Mutating a minibinder against a bacterial ferric uptake regulation protein

The site on the ferric uptake regulation protein posed a mixed chemical problem. Part of it was helical and rich in hydrocarbon side chains, while the rest was mostly loop, with backbone amides and carbonyls interspersed among charged residues. A 67-residue minibinder had to meet both kinds of surface with one small fold. All structures and binding outcomes described here came from computation, and none was measured in an experiment.

Target sequence: MQIDALKILFAQSGLKFTNQRYLVYKAMVEARDHPSAETVWRRVRESAPAISLDTVYRTLASLEARGLVTRVPGGAEESRFDGDASPHHHLVCLQCGGIEDFVMLGAGLADLPPEVAAWGRVRDAQVLVRGVCRRCLGL

Starting binder sequence: GPPRYIIISLFFAESEAELRRAKAKTEEQMEYYKDNPDVKLNFYVIDSKGRLWKVNPKTLTMRRVKQ

Predicted structure:
Amino acid sequence: MQIDALKILFAQSGLKFTNQRYLVYKAMVEARDHPSAETVWRRVRESAPAISLDTVYRTLASLEARGLVTRVPGGAEESRFDGDASPHHHLVCLQCGGIEDFVMLGAGLADLPPEVAAWGRVRDAQVLVRGVCRRCLGL
Amino acid sequence: GPPRYIIISLFFAESEAELRRAKAKTEEQMEYYKDNPDVKLNFYVIDSKGRLWKVNPKTLTMRRVKQ
Repeated sequence: MQIDALKILFAQSGLKFTNQRYLVYKAMVEARDHPSAETVWRRVRESAPAISLDTVYRTLASLEARGLVTRVPGGAEESRFDGDASPHHHLVCLQCGGIEDFVMLGAGLADLPPEVAAWGRVRDAQVLVRGVCRRCLGL
Repeated sequence: GPPRYIIISLFFAESEAELRRAKAKTEEQMEYYKDNPDVKLNFYVIDSKGRLWKVNPKTLTMRRVKQ
């Protein structure tokens, strides 16, 4: 993986580079399955056996604060994370827990009801579709 | 005013098709946030040689980022 590019990206984001932060971020960028912090921790331990789950949580929080990762909405008891911090929409299977991204044109902040503007200042909005995926339905 | 929120989009583009998708995504994100002054968007591409580029979201041109 391109560690020098990620060092530069960290500097651009105001985040001090450490090997632990790099390994956590690399695991997030390479993931395709919207992992939990525990899943990230288990993967990173292969390269950094001494890393604690708490360090992984704190690192993910630092990455999120800098806009490098995002939390996946509508999660179960534990947060799931996406190394693609850009807003996108999610399909969540209630049976298998699978999460997939999808594209929906026109589902932007301008389409929100006036009640939302009266509620407060919106940062972002995302569509979360929950149901049972085709595989779980046997189709 | 309230604190600025920063979103960083990092794309890997090893082909022209991937680069076109990264640029299309950049345009989508700029449209999504066009009326939101609290959000700052930064867009980056890592190319096949591992070089980091910053995308100008208005022109879709790219500038090499070096440390």

In the starting model, the binder's later strands faced target A5, I8 and L9, and the loop after its first strand ran alongside target G67. Its helix and the following loop covered target P87 and the stretch from R121 to A125. Each mutant was made from the incumbent, the best design up to that point, and compared with it. Mutations always refer to the binder.

Mutant 1. D38N removed the charge from a loop aspartate that lay against target R121 and formed a salt bridge with it. Computed binding was essentially unchanged, and the starting design remained the incumbent. The asparagine still touched R121 and made a hydrogen bond to the backbone of target V122. Binder Y32 exchanged target D124 for H89, and binder N36 reached target L109. The new interactions may have offset the lost ion pair, which was perhaps worth little so close to solvent.

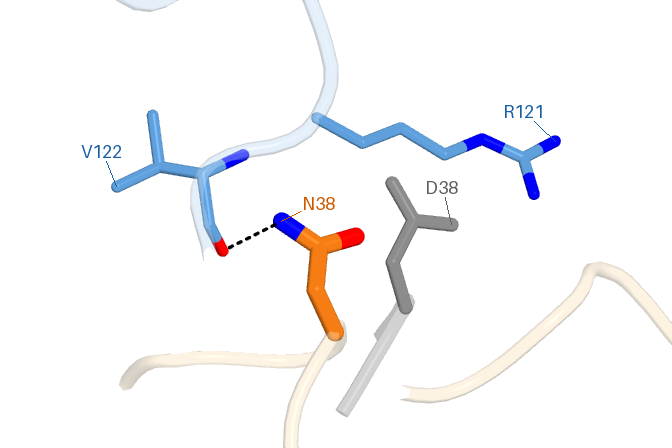
D38N beside target R121 and V122, with the old side chain in gray, the new one in orange and target residues in blue. Dashes in these pictures mark polar contacts in a single prediction; some don't hold up in repeat predictions, and the text doesn't count them.

Mutant 2. I7L+I8T+L10M+I46K altered a set of aliphatic contacts. Binder I7 had touched target A85, L10 had touched target Y25, and I46 had touched target A5. Binder I8 had rested on target G67 and L68, with a main-chain hydrogen bond to G67. The mutant ranked lower and was dropped. It could not be placed reliably on the target, so its contacts were unknown. A lysine facing the methyl group of A5 was a plausible liability, but no single mutation could be blamed.

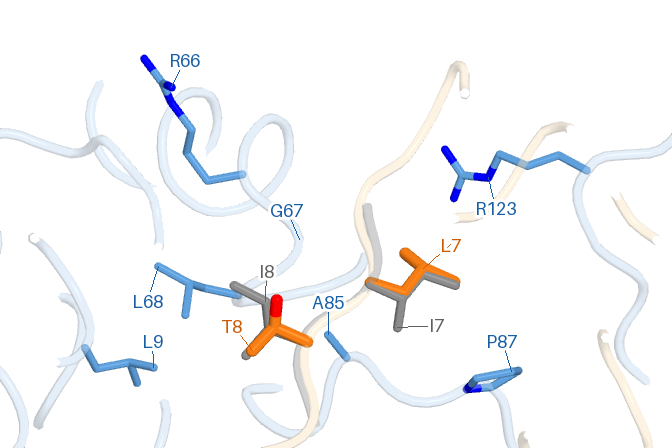
I8T and I7L, laid onto the earlier design's pose, with target L9, R66, G67, L68, A85, P87 and R123.

Mutant 3. I6F+D38W+L52M+K66R changed both peripheral and well-engaged residues. Binder I6 had only grazed target R66 and G67, as binder K66 had grazed target I8. D38 had paired with target R121, and L52 had nestled against target A5, I8 and L9. The predicted effect was negative, and the incumbent stayed. No dependable bound arrangement emerged. The added aromatic rings may have been hard to accommodate, although their effects could not be separated from the rest.

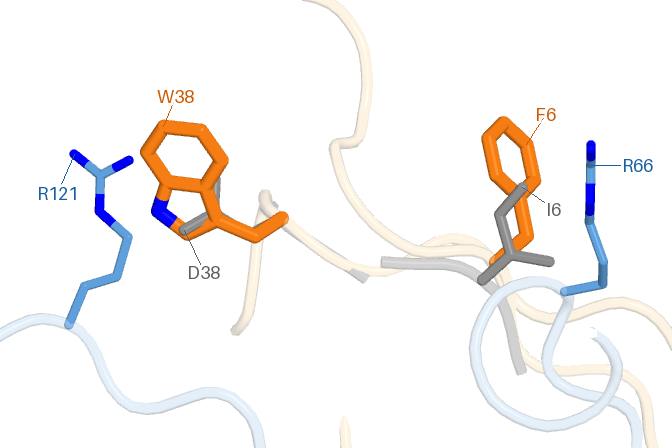
I6F and D38W, laid onto the earlier design's pose, near target R66 and R121.

Mutant 4. Y32H put a smaller, more polar ring on the binder's helix. The tyrosine had spread across target P87, G108, L109 and D124 and hydrogen-bonded to the backbone of A125. The mutant scored about level with the incumbent and was not kept. Histidine retained the L109 contact and the bond to A125 and added a hydrogen bond to D124, but it no longer covered P87 or G108. Binder R4 also came near the like charge of target R121. Polar bonding appeared to make up for the lost surface, suggesting that either ring could serve here.

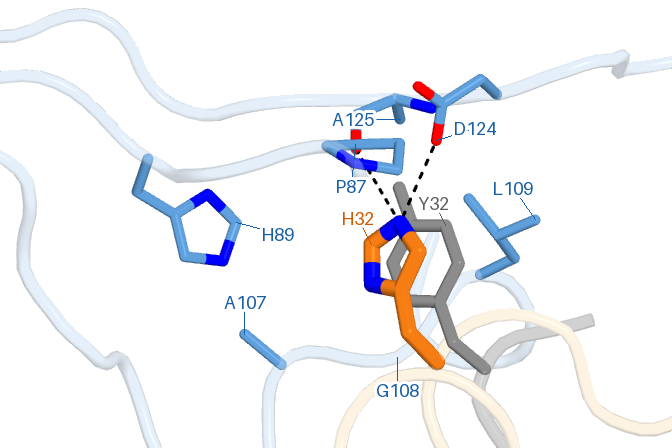
Y32H among target P87, H89, A107, G108, L109, D124 and A125.

Mutant 5. N36S+D38N+L52F+K66E involved both ends of the interface. Binder N36 had hydrogen-bonded to the backbone of target V122 and R123, and D38 had paired with target R121. L52 had covered target A5, I8 and L9, with K66 at the fringe of that I8. Computed binding went down, and the mutant was set aside. Its position on the target was uncertain. Since D38N alone had been neutral, suspicion fell on the others: serine might not reach the backbone as asparagine did, and phenylalanine might crowd the target helix.

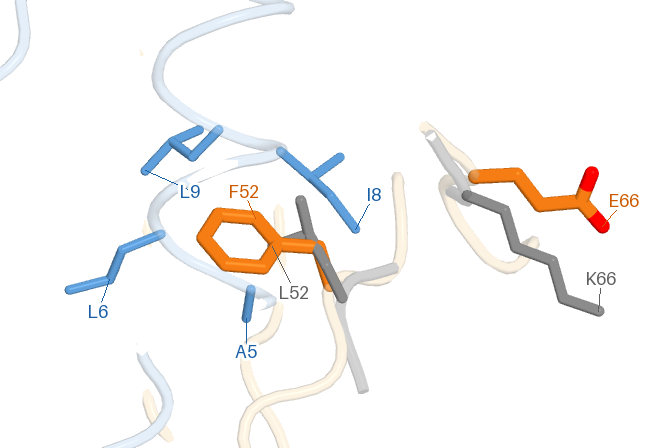
L52F and K66E, laid onto the earlier design's pose, with target A5, L6, I8 and L9.

Mutant 6. I7L+I46L+L52I+V65L swapped aliphatic side chains for close relatives. Binder I7 had met target A85, while I46, L52 and V65 had together covered target A5, I8, L9 and Q12. The combination was predicted to destabilize the complex and was discarded. The modelling gave no trustworthy placement. Hydrophobic character had been preserved while branching changed at every mutated site, so side-chain shape probably mattered, either for the fit or for the binder's own fold.

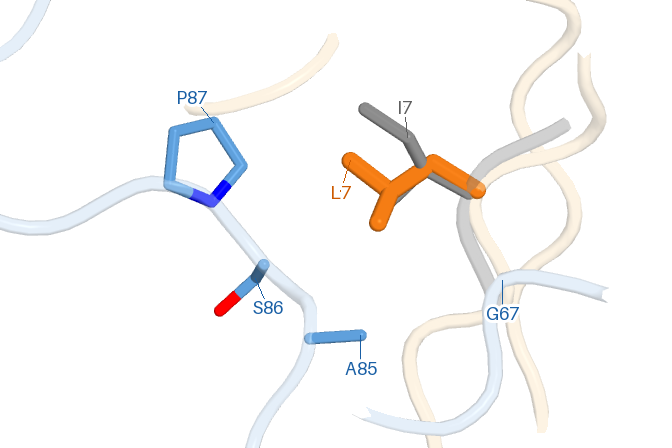
I7L, laid onto the earlier design's pose, near target G67, A85, S86 and P87.

Mutant 7. I7H+L10S+Y33I+N36R replaced binder residues that had touched target A85 (I7), Y25 (L10), and P87 and D124 (Y33), along with the asparagine bonded to the backbone of target V122 and R123. It scored below the incumbent and was not carried forward. The bound geometry remained unresolved. Loss of nonpolar surface at position 10 and an arginine brought toward target R121 and R123 were both possible causes, neither tested alone.

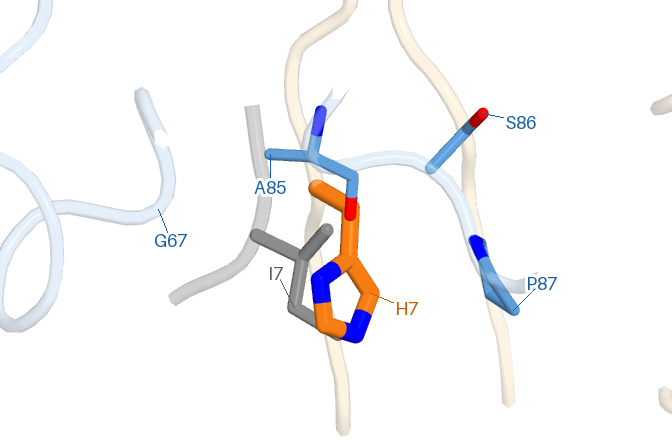
I7H with target G67, A85, S86 and P87.

Mutant 8. I8T was made by itself, in the binder loop where isoleucine had leaned on target G67 and L68 and shared a main-chain hydrogen bond with G67. Computed binding went up sharply, and this became the incumbent. Threonine kept that bond and the L68 contact, while no longer pressing against G67. Elsewhere, binder P37 reached target R121 and Y44 reached target Q12, though N36 lost its bond to the target R123 backbone. A smaller side chain with a hydroxyl may have suited this backbone-rich spot, but the contacts did not fully explain so large a gain. Mutant 2 had contained the same mutation, whose benefit was evidently masked by its companions.

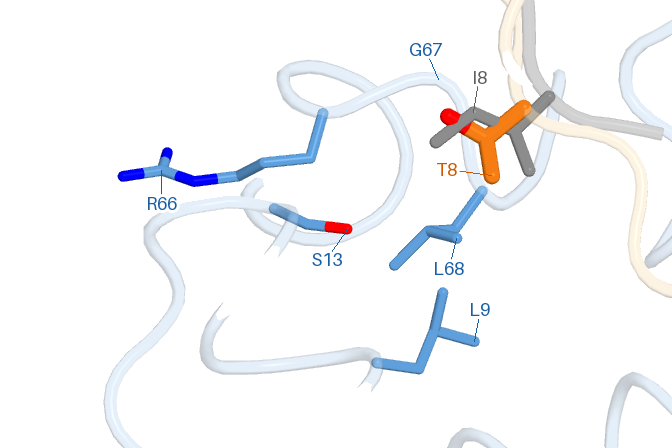
I8T with target L9, S13, R66, G67 and L68.

Mutant 9. I6P placed proline in the binder's first strand, where isoleucine had made only glancing contact with target R66 and G67. The mutant ranked higher and took over as incumbent, now carrying I6P+I8T. The proline ring settled against R66, and binder N36 recovered its bond to the target R123 backbone. Because proline restricts backbone rotation, it may have held this segment in a shape that fitted the target.

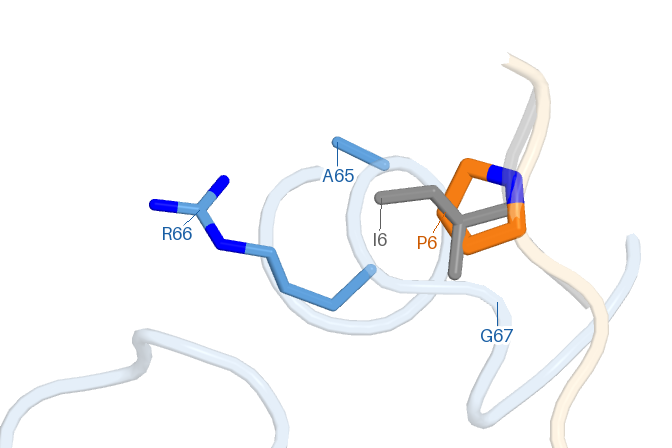
I6P beside target A65, R66 and G67.

Mutant 10. L52M substituted an unbranched side chain for the leucine that sat on target A5, I8 and L9. The predicted effect was negative, so leucine was retained. Methionine reached the same residues and binder Y44 gained a hydrogen bond to target Q12, but binder L10 lost touch with target L9. Leucine's compact shape probably fitted this patch more snugly. That reading agreed with the lower-ranked combinations containing methionine, phenylalanine or isoleucine here.

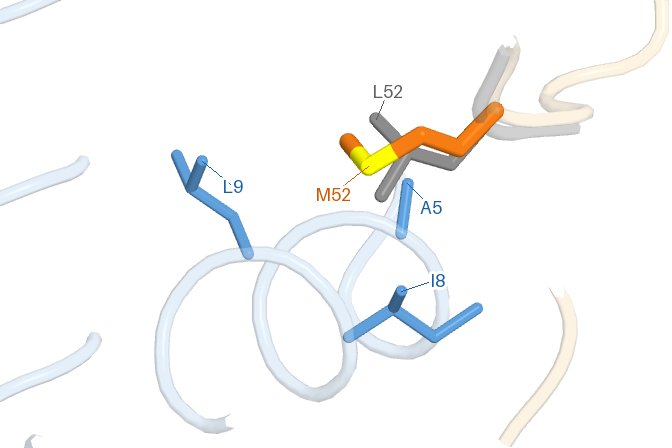
L52M against target A5, I8 and L9.

Mutant 11. Y5V+N36T+P37V+L52A changed binder residues that had rested on target R123 (Y5), bonded to the backbone of V122 and R123 (N36), touched R121 (P37), and covered A5, I8 and L9 (L52). Computed binding fell steeply, and the incumbent was kept. No credible docked model was obtained. Shrinking Y5 and L52 while removing the amide of N36 probably weakened both ends of the interface at once, though the individual costs were unknown.

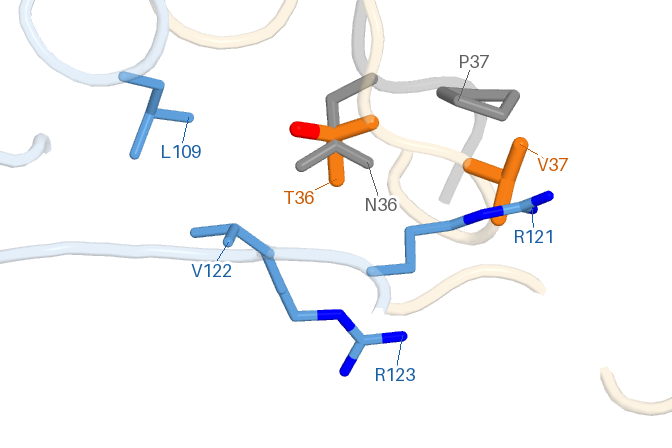
N36T and P37V with target L109, R121, V122 and R123.

Mutant 12. E27K reversed the charge of a binder helix residue that had no persistent contact with the target. The ranking hardly moved, and the mutation was not adopted. Lysine likewise stayed clear of the target, which presumably explained why the sign of the charge mattered so little.

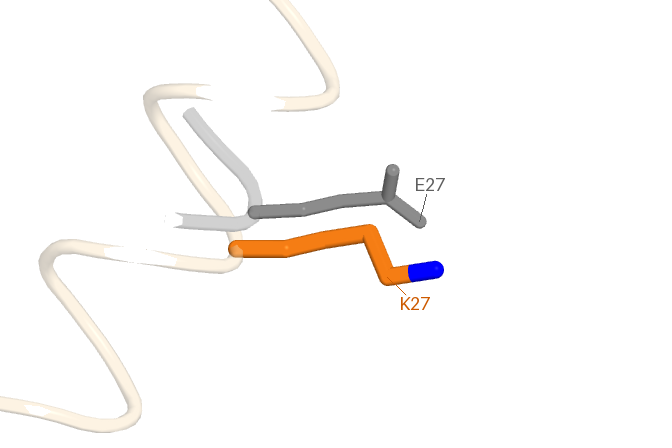
E27K, with no target residue close enough to be drawn.

Mutant 13. P2Q+P6E+T8V+G50D began from a binder P2 that made no lasting target contact, a P6 on target R66, a T8 engaged with target G67 and L68, and a G50 that skimmed target Q2 and A5. The set was predicted to destabilize the complex and was dropped. Binder Q2 remained free, and E6 only brushed target R66 and G67. V8 kept the main-chain bond and the L68 contact but pressed on G67, as isoleucine had. D50 touched target Q2 and bonded to the backbone of D4 and A5, at the price of approaching D4's negative charge. Binder V39 also lost target R123. Charge repulsion and removal of the proline and threonine that had helped earlier were all reasonable explanations.

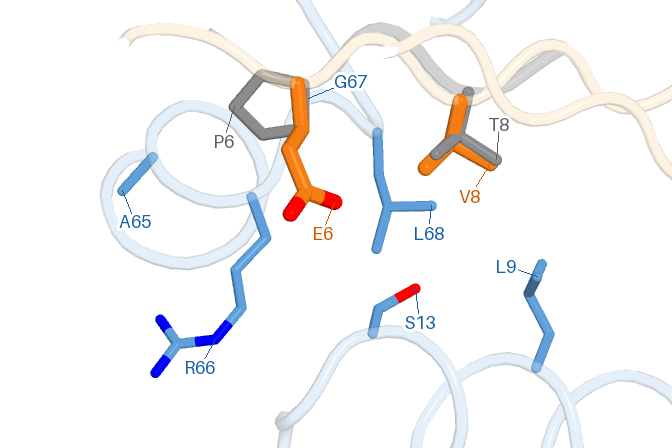
T8V and P6E with target L9, S13, A65, R66, G67 and L68.

Mutant 14. Y5F+S9P+D38N+K66T altered the binder tyrosine on target R123, a loop serine without a regular partner, the aspartate paired with target R121, and the lysine at the edge of target I8. It scored above the incumbent and replaced it, with all four mutations carried forward. F5 lay against both R121 and R123, while N38 touched R121 and bonded to the target V122 backbone. P9 lightly met target A85 and S86, and T66 stayed marginal. Binder P2 and P3 now engaged R121, the latter through a backbone hydrogen bond, and T8 bonded to the target R66 backbone. Contacts from binder I7, Y32 and P37 to target A85, D124 and R121, respectively, disappeared. The binder's N-terminal segment seemed better seated, but no one mutation could claim the gain, and D38N had been neutral alone.

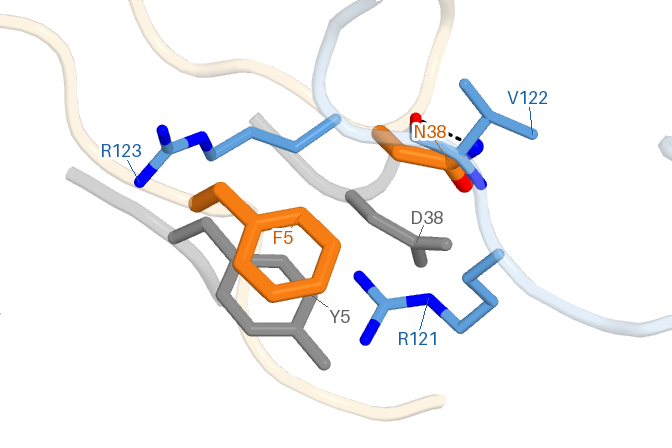
Y5F and D38N with target R121, V122 and R123.

Mutant 15. P6I restored the original isoleucine in place of the proline resting on target R66. Computed binding went down, and proline stayed. Isoleucine also lay against R66, and binder I7 and Y32 regained target A85 and D124, so the contacts did not account for the decline. Proline had now outranked isoleucine in two backgrounds, supporting the inference that its advantage lay in backbone shape.

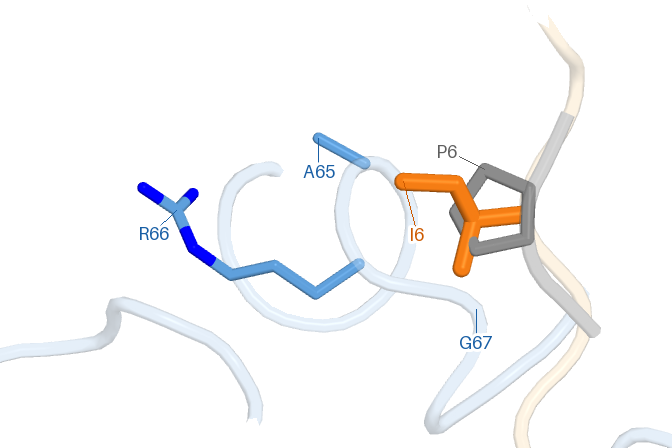
P6I beside target A65, R66 and G67.

Mutant 16. Q29T shortened a binder helix side chain that had reached target S86 and P87. The mutation was predicted to stabilize the complex and entered the incumbent. Threonine kept the P87 contact, and binder K25 took over S86, while Y32 lost target L109 and N38 lost its close contact with target R121. A compact side chain with a methyl group may have fitted the proline ring better than a flexible amide, although the contact changes were mixed.

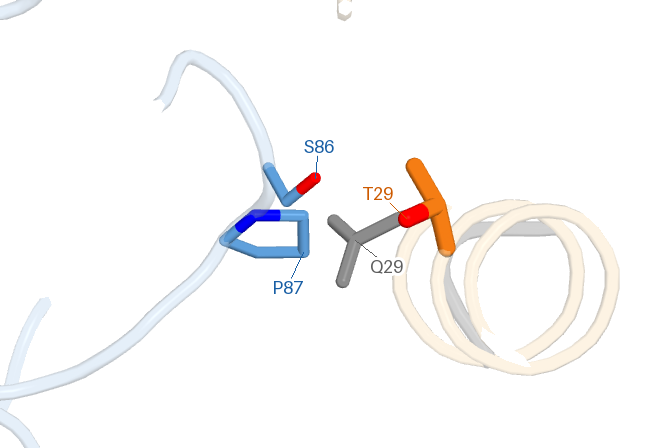
Q29T next to target S86 and P87.

Mutant 17. Y44R replaced a binder strand tyrosine that had covered target L9 and Q12 and hydrogen-bonded to Q12. The mutant ranked far lower and was rejected. Arginine preserved a hydrogen bond to Q12 but lost the packing against both residues. Binder L10 and V65 also parted from target L9 and I8, and T8 lost its bond to the target R66 backbone. The aromatic ring apparently supported a larger hydrophobic cluster, which a charged chain could not sustain.

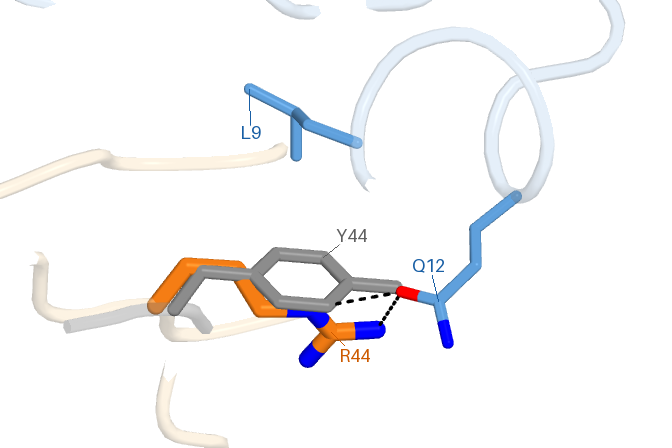
Y44R with target L9 and Q12.

The best design overall was mutant 16, carrying Y5F+I6P+I8T+S9P+Q29T+D38N+K66T. It ranked far above the starting design in predicted binding, and its interface was modelled with confidence.

Final binder sequence: GPPRFPITPLFFAESEAELRRAKAKTEETMEYYKDNPNVKLNFYVIDSKGRLWKVNPKTLTMRRVTQ

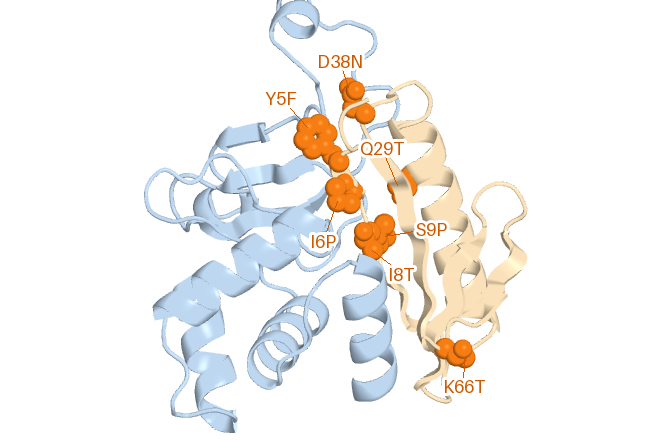
The whole final complex, with the target in pale blue, the binder in pale orange and the side chains that differ from the start as orange spheres.

Taken together, the predictions favored a closely fitted nonpolar surface over target A5, I8 and L9. Single mutations supported an aromatic ring at binder position 44 and leucine at 52. Binder L10, F12, I46 and V65 completed the coverage of the target's helices, out to Y25 and V29, but were never changed alone. Beside target R66, G67 and L68, the models preferred proline at binder position 6 and the small, polar threonine at 8, which gave the largest predicted gain.

At target P87, they favored threonine over glutamine at binder position 29, next to the rings of Y32 and Y33, with histidine tolerated at 32. Along target R121 to A125, the best model used binder F5 against the arginines and the amides of N36 and N38 to bond with the backbone, and a salt bridge to R121 appeared dispensable. The predictions argued against replacing Y44 with arginine, L52 with methionine or P6 with isoleucine. Less certainly, they also disfavored changing N36, placing an acid near target D4, or reshaping several hydrophobic contacts at once.